Substitutions in an antibody Fv directed against a VOC family protein

The target was a VOC family protein from Actinomycetota.

Target sequence: MTVVVSGLHHVSIRVQDPDRARDFYEKTLGLPFIEIPVDRAYVAGWKGHPPEGKLLATQIGSTFLILAPPLEGTPDDDRFSERRIGVDHLAFGVDDPAVLEEVVSALEAASVPTAGIEIDPVLGKSYVAFRDPDNVQWEFYLAT

Starting heavy and light chains, each numbered sequentially: VH: EVQLVESGGGLVQPGGSLRLSCAASGFNFSSSSMTWVRQAPGKGLEWVSVIFNDKDIYYADSVKGRFTISRHNSKNTLFLQMNSLRAEDTAVYYCARDDFFLRESVWGQGTTVTVSS VL: DIQMTQSPSSLSASVGDRVTITCRASQSVAPFLNWYQQKPGKAPKLLIFAANTLQTGAPSRFSGSGSGTDFTLTISSLQPEDFATYYCQQYRDLKALTFGQGTKLEIK

In silico complex, binder last:
């Protein structure tokens, strides 16, 4: 059996503070977010009911990136780690190599650690890696 | 298979009231965001109101305080209560499903409201 | 509220022409912009969402572009069935989902 999908519909990331995360993605990376109205009572019965808070979303083509508040009981100091089995990193595809230079400049201006433009040794493509405020591992990756 | 059917339009005098209905079928109505949009004769589209859920309801400035959007989830019906009607409220009124995540925009055929002495 | 201004308000073109319609927002809305097509006596249909993403089933001759406040709908080769009025709509501000005033496209 072959499952036919229309693409990746969305990715949702838990963040400790949606407003702090929004500031990073919008102001440093230039990715604007909007608040999605969510009725928590409407999703009653859903296991792991999200805590009170707002979902923030942006669109990258037909894919949504969602920033979600922590679930109740999440330790205040919990952060992303690629050492846990699961997600290692995420990547934004870019077509214009000049965007990588702009990203490095923006990261440096915001004092966000980066090694600058690197080369993927497997595919030979340029990329810029960094961490968001919750330590989520990201790249801007040259797709051309 | 997804359908929206508006009803309740008609002729009304200024200062009068009307209640528009929008019957929905073919989708999970209770989890969908719903919108009213109107179009005056020969004019463009004007957003009127949106209901995302019971707490997140918004109105255009031109109708605030006079119109109330609501819905009855068990009957799959969206409502627009229009009070203190004015001549400038004369329009075709469309209901639409505008769910942020579904990227499907489904509109009804419209119902006509005429506000005239 | 975010004001959306379209130009031109009307346009005449021939079958096969490349047609461009513009939309300007009073403040930055990218990527949160829709384009709709409306034929006389019919409800609007979504053509483009997220400024540049073609709706499933929309003809590939339609494309959207733009950033910040300035957006363009392009029809690469006009067909007779494209005779309609076109509207942009922003959804950057979910509390006021405002439309442009429309652009009527007529075939010469």
């Amino acid at each position: 059996m072959t499952v036919v999908v229309s693409g990746l519909h969305h990715v949702s990331i838990r963040v400790q503070d949606p407003d702090r995360a929004r500031d990073f993605y919008e102001k440093t990376l230039g990715l604007p977010f909007i608040e999605i109205p969510v009725d928590r009572a409407y999703v009653a019965g859903w296991k792991g009911h999200p805590p009170e808070g707002k979902l923030l979303a942006t669109q990258i083509g037909s894919t949504f990136l969602i920033l979600a508040p922590p679930l109740e009981g999440t330790p205040d100091d919990d952060r992303f780690s690629e050492r846990r089995i699961g997600v290692d990193h995420l990547a934004f595809g870019v077509d214009d190599p000049a965007v990588l230079e702009e990203v490095v400049s923006a990261l440096e201006a915001a004092s966000v650690p980066t090694a600058g433009i690197e080369i993927d040794p497997v595919l030979g493509k340029s990329y810029v890696a960094f961490r968001d405020p919750d330590n989520v591992q990201w790249e801007f990756y040259l797709a051309t | 298979e997804v359908q929206l059917v508006e009803s309740g339009g008609g002729l009304v005098q200024p200062g009068g009231s009307l209640r528009l209905s929008c019957a929905a079928s073919g989708f999970n109505f209770s989890s969908s965001s719903m919108t009213w949009v109107r179009q005056a004769p020969g004019k463009g589209l004007e957003w009127v109101s949106v209901i995302f859920n019971d707490k997140d309801i918004y109105y255009a400035d031109s109708v605030k305080g006079r119109f109330t959007i609501s819905r009855h989830n068990s009957k799959n019906t969206l409502f627009l209560q229009m009070n203190s009607l004015r001549a400038e409220d004369t329009a075709v009124y469309y209901c639409a499903r505008d769910d942020f995540f579904l990227r499907e925009s489904v509109w009804g055929q419209g119902t006509t409201v005429t506000v005239s002495s | 509220d975010i004001q959306m201004t379209q130009s031109p308000s009307s346009l005449s073109a021939s079958v096969g022409d490349r047609v461009t319609i513009t939309c300007r927002a009073s403040q930055s809305v990218a990527p949160f912009l829709n384009w709709y097509q409306q034929k006389p006596g019919k409800a609007p249909k979504l053509l483009i969402f997220a400024a540049n993403t073609l709706q499933t089933g929309a003809p590939s001759r339609f494309s959207g572009s733009g950033s910040g406040t300035d957006f363009t709908l392009t029809i690469s080769s006009l067909q007779p069935e494209d005779f309609a009025t076109y509207y942009c709509q922003q959804y950057r501000d979910l509390k006021a989902l405002t439309f442009g005033q429309g652009t009527k496209l007529e075939i010469k």

All structures and changes in binding described here came from computation, not measurement.

(1) Heavy Ser33Tyr with heavy Asp56Tyr probably lowered affinity sharply, according to the model. In the starting design, Ser33 had no steady contact and Asp56 lay against target Pro37. The variant could not be placed reliably on the target, and the old contacts did not explain so large a loss. The starting design remained the parent.

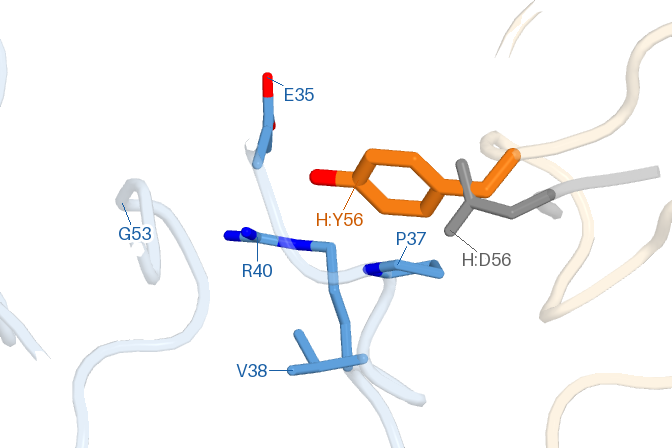
Heavy Asp56Tyr near target Pro37 and Val38, with the old side chain in gray, the new one in orange and target residues in blue. Here and below, any dashes link polar atoms that lie close in one sampled model; the text follows the consensus of the predictions, so the two can differ.

(2) The model suggested that heavy Ser31Lys, Phe52Leu, Phe100Ile and Phe101Thr left affinity far below the parent's. Phe52 had rested on target Pro37, while Phe100 and Phe101 in CDR-H3 had together covered target His9, Ile34, Ile36, Ala57, Phe64 and Ile66. Smaller side chains may have left this largely hydrophobic surface poorly filled. No dependable binding pose emerged, and the parent was kept.

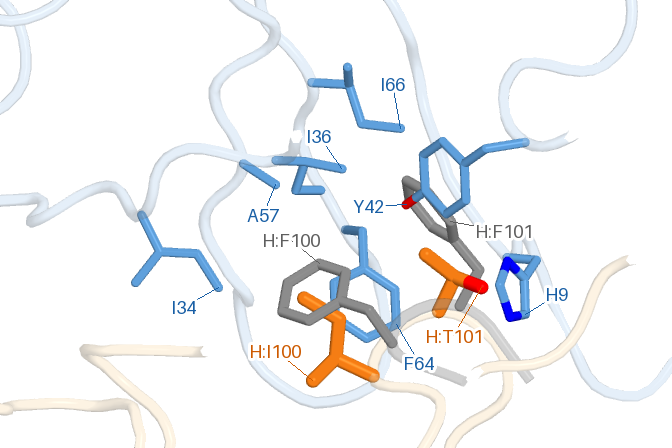
Heavy Phe100Ile and Phe101Thr beside target Ile34, Ile36, Phe64 and Ile66.

(3) Heavy Ser30Ala and Asn53Gly with light Ala50Val and Arg92Ser made the binder much inferior to the parent in predicted binding. Heavy Asn53 had touched target Asp39, and light Ala50 target Gln59. Light Arg92, although near the like-charged target Arg22, had formed a salt bridge with target Glu26 and a hydrogen bond to the target Phe33 backbone. Serine's short, neutral side chain could not supply that bridge, a possible factor in this discarded variant's uncertain placement.

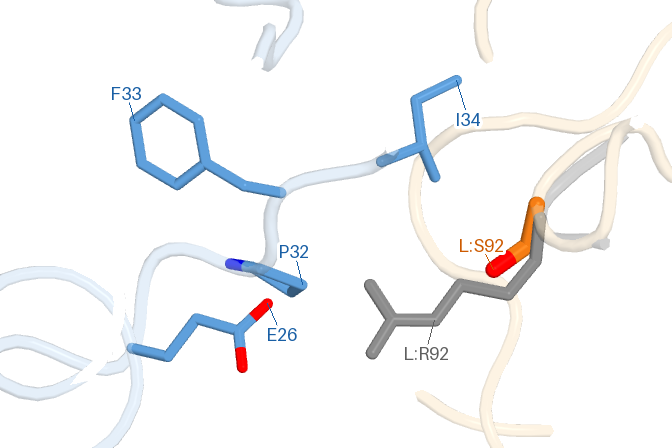
Light Arg92Ser, laid onto the parent's pose, near target Glu26 and Phe33.

(4) Light Ala30Val with light Ala50Asn gave a binder likely on par with the parent. Val30 only grazed target Pro32, as alanine had, and Asn50 kept the contact with target Gln59. Heavy Phe100 gained target Thr58 and heavy Phe101 gained target Ala57, but light Phe49 left target Ser62 and light Tyr91 lost its hydrogen bond to target Gln59. These shifts may have cancelled out, and neither substitution was retained.

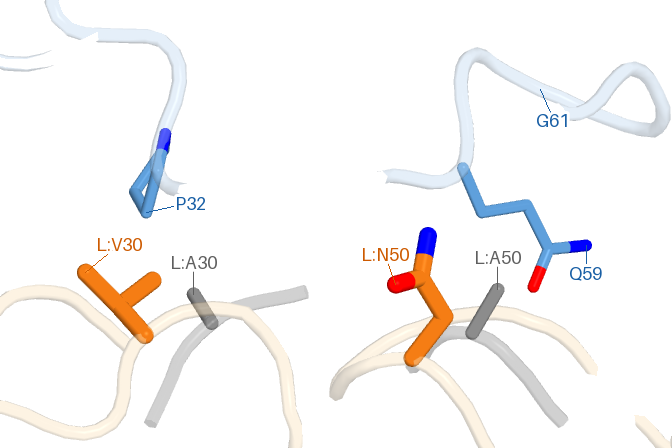
Light Ala30Val and Ala50Asn with target Pro32, Gln59 and Gly61.

(5) The variant carrying heavy Ser30Phe and Asp56Glu with light Phe32Arg and Arg92Gly was predicted to bind far less tightly than the parent. Light Phe32 in CDR-L1 had lain across target Pro32, Phe33, Ile34 and Thr58, a mostly nonpolar patch that would poorly accommodate arginine's charge. Glycine also removed the side chain that paired with target Glu26. No convincing complex was obtained, and the parent stood.

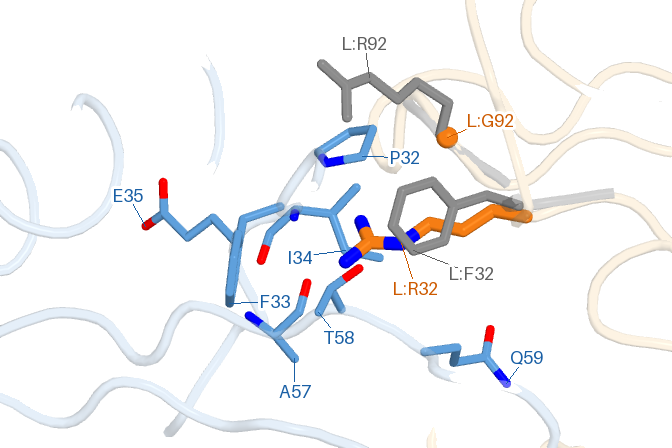
Light Phe32Arg and Arg92Gly, superimposed on the parent's pose, near target Pro32, Phe33 and Ile34.

(6) Once light Phe32Tyr, Tyr91His, Arg92His and Leu94Trp were in the sequence, expected affinity fell steeply. Histidines replaced the residues that had bonded to target Gln59 and Glu26, and may have lacked the reach to do the same. Tryptophan added bulk where Leu94 had met target Ile34 and Ile36, and Tyr32 brought a hydroxyl to a largely nonpolar site. The pose was unresolved, and the set was dropped.

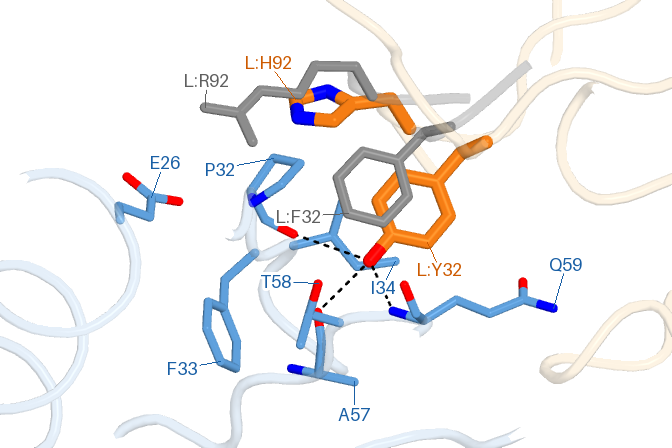
Light Phe32Tyr and Arg92His with target Glu26, Pro32, Phe33 and Ile34.

(7) Heavy Phe52Glu with heavy Phe101Glu probably cost much of the modelled affinity. Phe52 had covered target Pro37, and Phe101 had nestled among target His9, Ile36, Phe64 and Ile66, its backbone hydrogen-bonded to His9. Burying carboxylates against such surfaces means stripping away their water with little compensation, which could explain why no credible pose was found. The parent was unchanged.

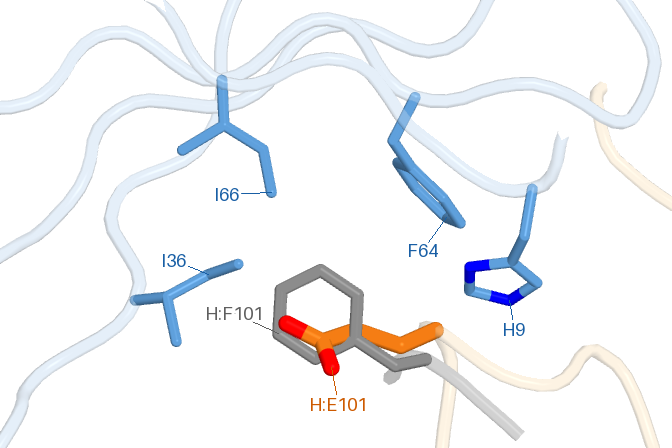
Heavy Phe101Glu among target His9, Ile36, Phe64 and Ile66.

(8) The model indicated that heavy Ser30Asn with light Phe32Asp left affinity much lower than before. Heavy Ser30 had made no lasting contact, so suspicion fell mainly on light position 32, where a short, charged side chain replaced the ring spanning target Pro32 to Ile34. The variant had no trustworthy placement to confirm this and was set aside.

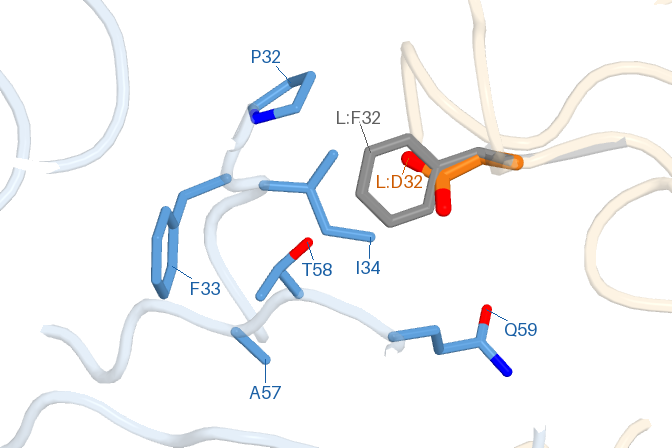
Light Phe32Asp, overlaid on the parent's pose, beside target Pro32, Phe33, Ile34 and Thr58.

(9) Heavy Asn28Asp, Phe52Arg and Asp56Tyr with light Phe32Trp rendered the binder markedly inferior to the parent in computed binding. Both heavy-chain residues resting on target Pro37 changed at once, with a charge replacing the ring at position 52. Tryptophan kept light position 32 aromatic but may have been too large for the site. Without a reliable pose these effects could not be separated, and none of the substitutions was kept.

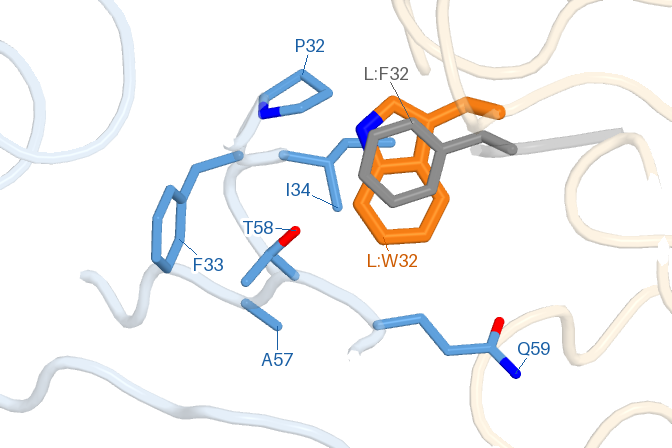
Light Phe32Trp beside target Pro32, Phe33, Ile34 and Thr58.

(10) Heavy Phe52Ile and Phe101Asn with light Pro31Phe and Thr53Asn produced a binder likely far looser than the parent. Light Pro31 had touched target Pro32, and light Thr53 had only brushed target Gly61 and Ser62. The heavier loss was plausibly at heavy position 101, where a small polar amide replaced the ring against target Ile36, Phe64 and Ile66. The complex remained ill defined, and the starting design continued as parent.

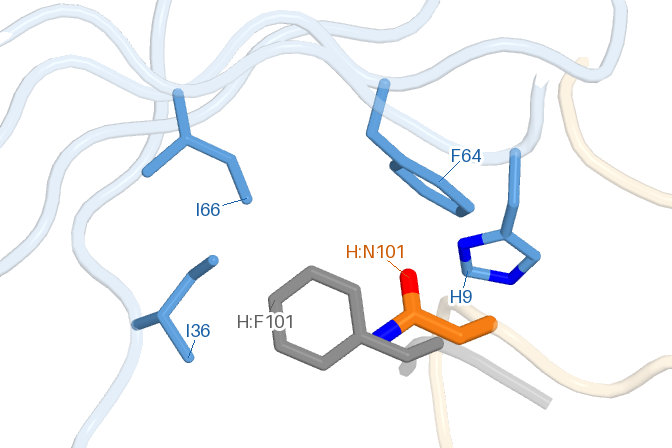
Heavy Phe101Asn, placed on the parent's pose, near target His9, Ile36, Phe64 and Ile66.

(11) The variant with heavy Asp54Glu and Asp56Tyr was predicted to bind more tightly than the parent. Position 54 stayed clear of the target, whereas Tyr56 extended the contact on target Pro37 to Val38, suggesting that a ring suited these nonpolar residues better than a carboxylate. Heavy Asn53 also gained a hydrogen bond to the target Pro37 backbone, heavy Lys55 reached target Asp39, and light Thr53 settled against target Gly61. Tyr56 was thus tolerated here, unlike in the combinations of variants 1 and 9. This became the parent.

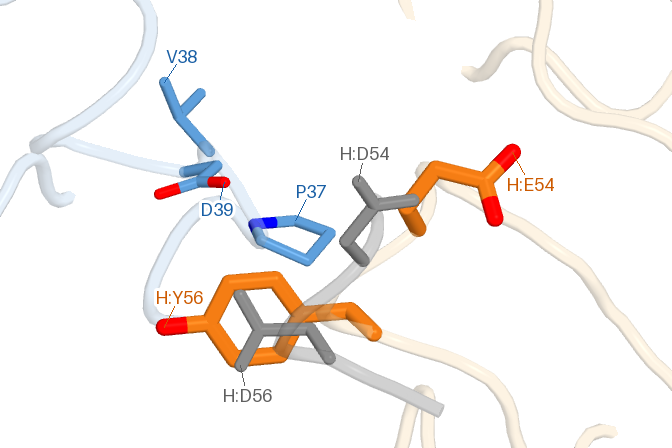
Heavy Asp54Glu and Asp56Tyr with target Pro37, Val38 and Asp39.

(12) With heavy Phe52Trp and light Leu94Val introduced, expected affinity was far below that of the new parent. Heavy Phe52 and light Leu94 had both touched target Pro37, and Leu94 also met target Ile34. Enlarging one and shortening the other may have spoiled a close fit despite preserving hydrophobic character. The model found no secure pose, and the pair was rejected.

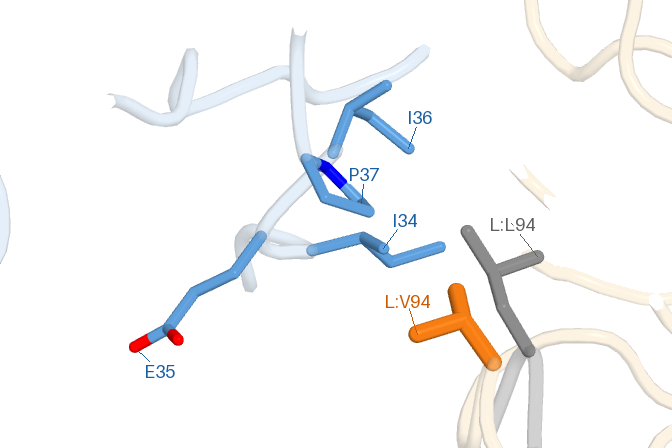
Light Leu94Val near target Ile34, Ile36 and Pro37.

(13) Heavy Phe52Ile with heavy Arg103Ser probably reduced affinity severely, by the model's estimate. In the parent, Arg103 in CDR-H3 had hydrogen-bonded to target Ser6, including its backbone, and to target Ser62. Serine would struggle to span that distance, and branched isoleucine lacked the flat face that Phe52 offered target Pro37. Either change could have left the pose undetermined, and neither was carried forward.

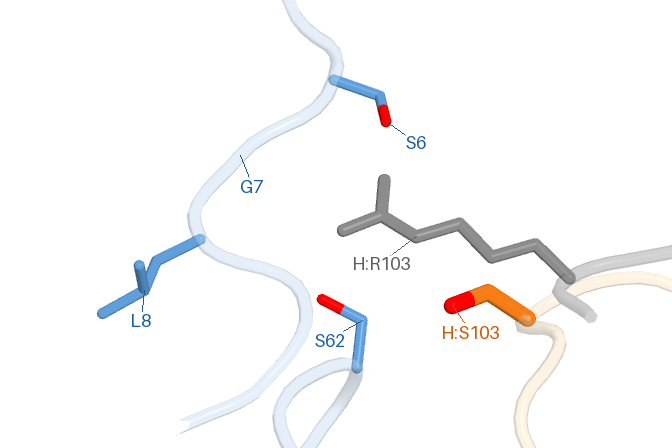
Heavy Arg103Ser with target Ser6, Gly7, Leu8 and Ser62.

(14) The model suggested that light Phe32Trp with light Arg92Ile left affinity greatly diminished. In this parent, Phe32 lay on target Pro32, Ile34 and Thr58, and Arg92 leaned on target Ile34 without the earlier salt bridge. Both replacements were hydrophobic, so altered shape or the loss of arginine's polar tip may have mattered. The variant could not be positioned with confidence and was abandoned.

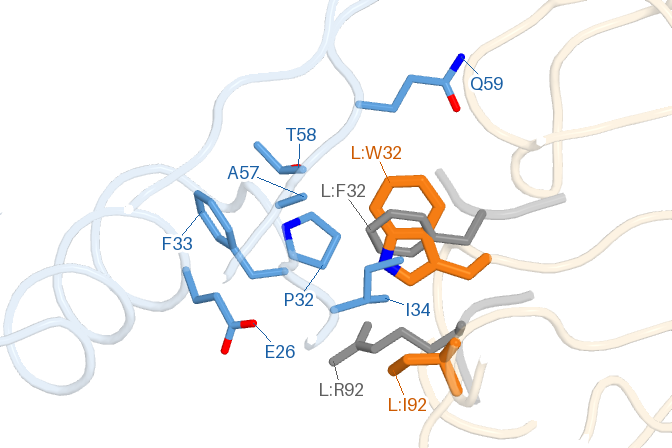
Light Phe32Trp and Arg92Ile near target Glu26, Pro32 and Ile34.

(15) Heavy Asn53Val with light Leu94Tyr made the binder far inferior to the parent in predicted binding. Valine had no polar side-chain group to maintain Asn53's hydrogen bond to the target Pro37 backbone. Tyrosine may have crowded the space that Leu94 occupied against target Ile34 and Pro37. No firm pose was available to test either idea, and the parent was retained.

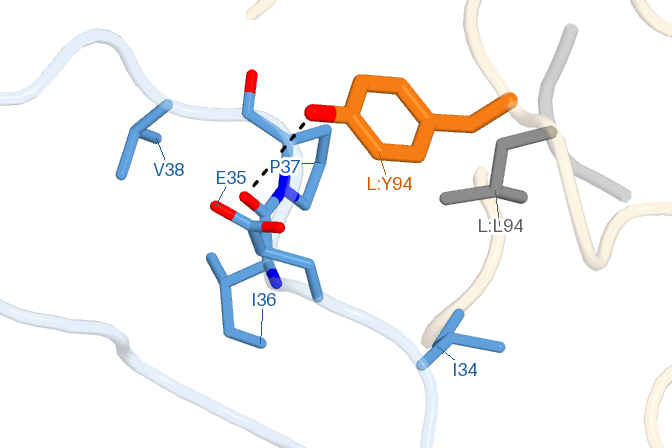
Light Leu94Tyr beside target Ile34, Ile36 and Pro37.

(16) Light Pro31Phe with light Tyr91Phe yielded a binder likely tighter than the parent. Phe31 kept the contact with target Pro32 and added target Gln59, while Phe91, lacking the hydroxyl, gave up the hydrogen bond to Gln59 and packed against target Ile34. Heavy Asn53 moved its hydrogen bond from target Pro37 to Asp39, and heavy Lys55 formed a salt bridge with target Glu52. These gains apparently outweighed the separation of heavy Phe101 from target His9 and of light Phe32 from target Thr58. Both substitutions entered the parent.

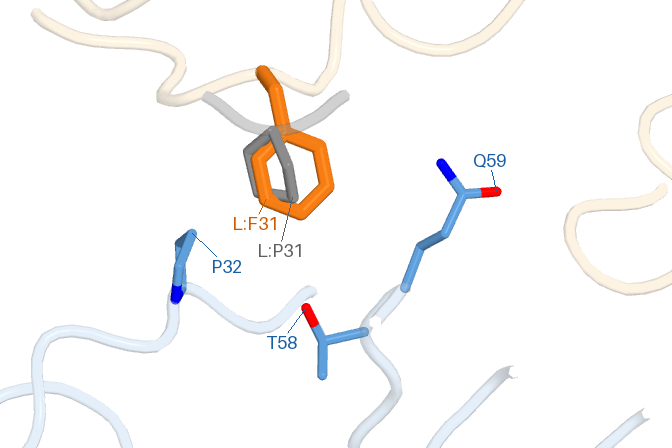
Light Pro31Phe with target Pro32, Thr58 and Gln59.

(17) The variant bearing heavy Ser31Val and Ser33Tyr with light Asn52Ser and Leu97Thr was predicted to bind more tightly than the parent. Heavy Ser31 had merely skimmed target Ala41 and Tyr42, whereas Val31 packed against target Asp39. Heavy Tyr33 just reached target Pro37, and neither light-chain position made steady contact. Heavy Phe52 spread onto target Val38 and Asp39, while heavy Asn53 lost Asp39 and light Leu94 lost target Ile36. Broader packing along this target loop may explain the gain, though no substitution was isolated. All were kept, including both heavy-chain tyrosines of variant 1, whose earlier result therefore seemed to depend on context.

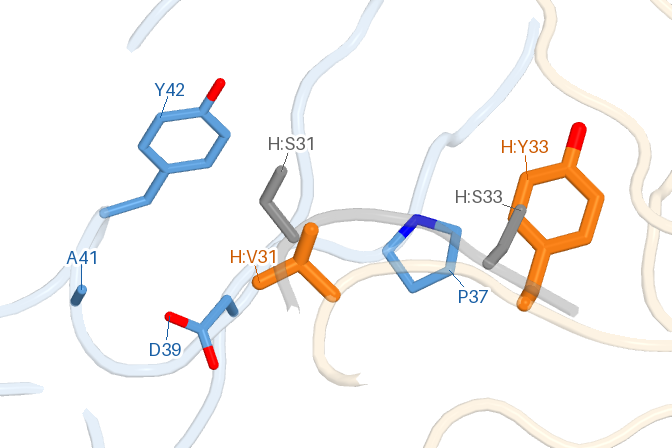
Heavy Ser31Val and Ser33Tyr near target Pro37, Asp39, Ala41 and Tyr42.

Variant 17 was the best design overall, with a confidently modelled interface and predicted binding far stronger than at the start.

Final sequences: VH: EVQLVESGGGLVQPGGSLRLSCAASGFNFSVSYMTWVRQAPGKGLEWVSVIFNEKYIYYADSVKGRFTISRHNSKNTLFLQMNSLRAEDTAVYYCARDDFFLRESVWGQGTTVTVSS VL: DIQMTQSPSSLSASVGDRVTITCRASQSVAFFLNWYQQKPGKAPKLLIFAASTLQTGAPSRFSGSGSGTDFTLTISSLQPEDFATYYCQQFRDLKATTFGQGTKLEIK

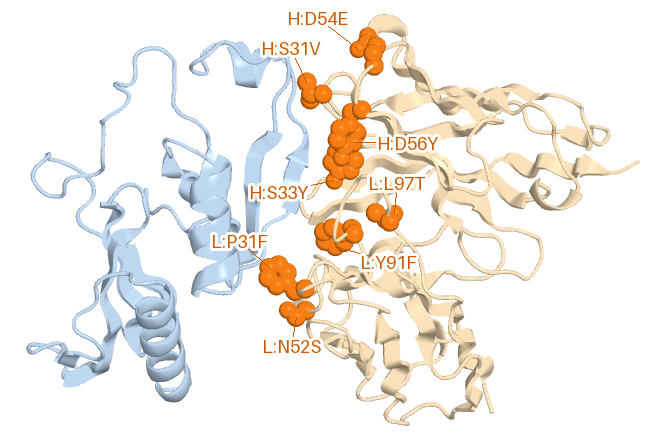
The final complex, with the target in pale blue, the binder in pale orange and side chains differing from the start as orange spheres.

Taken together, the predictions favored aromatic coverage of the target's nonpolar surface. Phenylalanines at heavy 100 and 101 covered target Ile34, Ile36, Ala57, Phe64 and Ile66. Light Phe32 lay across target Pro32 to Ile34, with light Phe91 and Leu94 also on Ile34, and heavy Phe52 followed target Pro37 to Asp39. The improved variants added hydrophobic side chains around this core, notably heavy Val31 and Tyr56 and light Phe31. Long polar side chains suited its margins: light Arg92 paired with target Glu26 and the Phe33 backbone, and heavy Arg103 bonded to target Gln59 and the Ser62 backbone.

Because substitutions always came in groups, individual preferences remained inferences. Still, every variant that replaced heavy Phe52, Phe100, Phe101 or Arg103, or light Phe32, Arg92 or Leu94, was predicted to bind far worse. The predictions therefore favored keeping those residues and building beside them, while avoiding charged or small polar side chains on the hydrophobic patches, shorter replacements for the arginines, and even conservative changes of size within the core.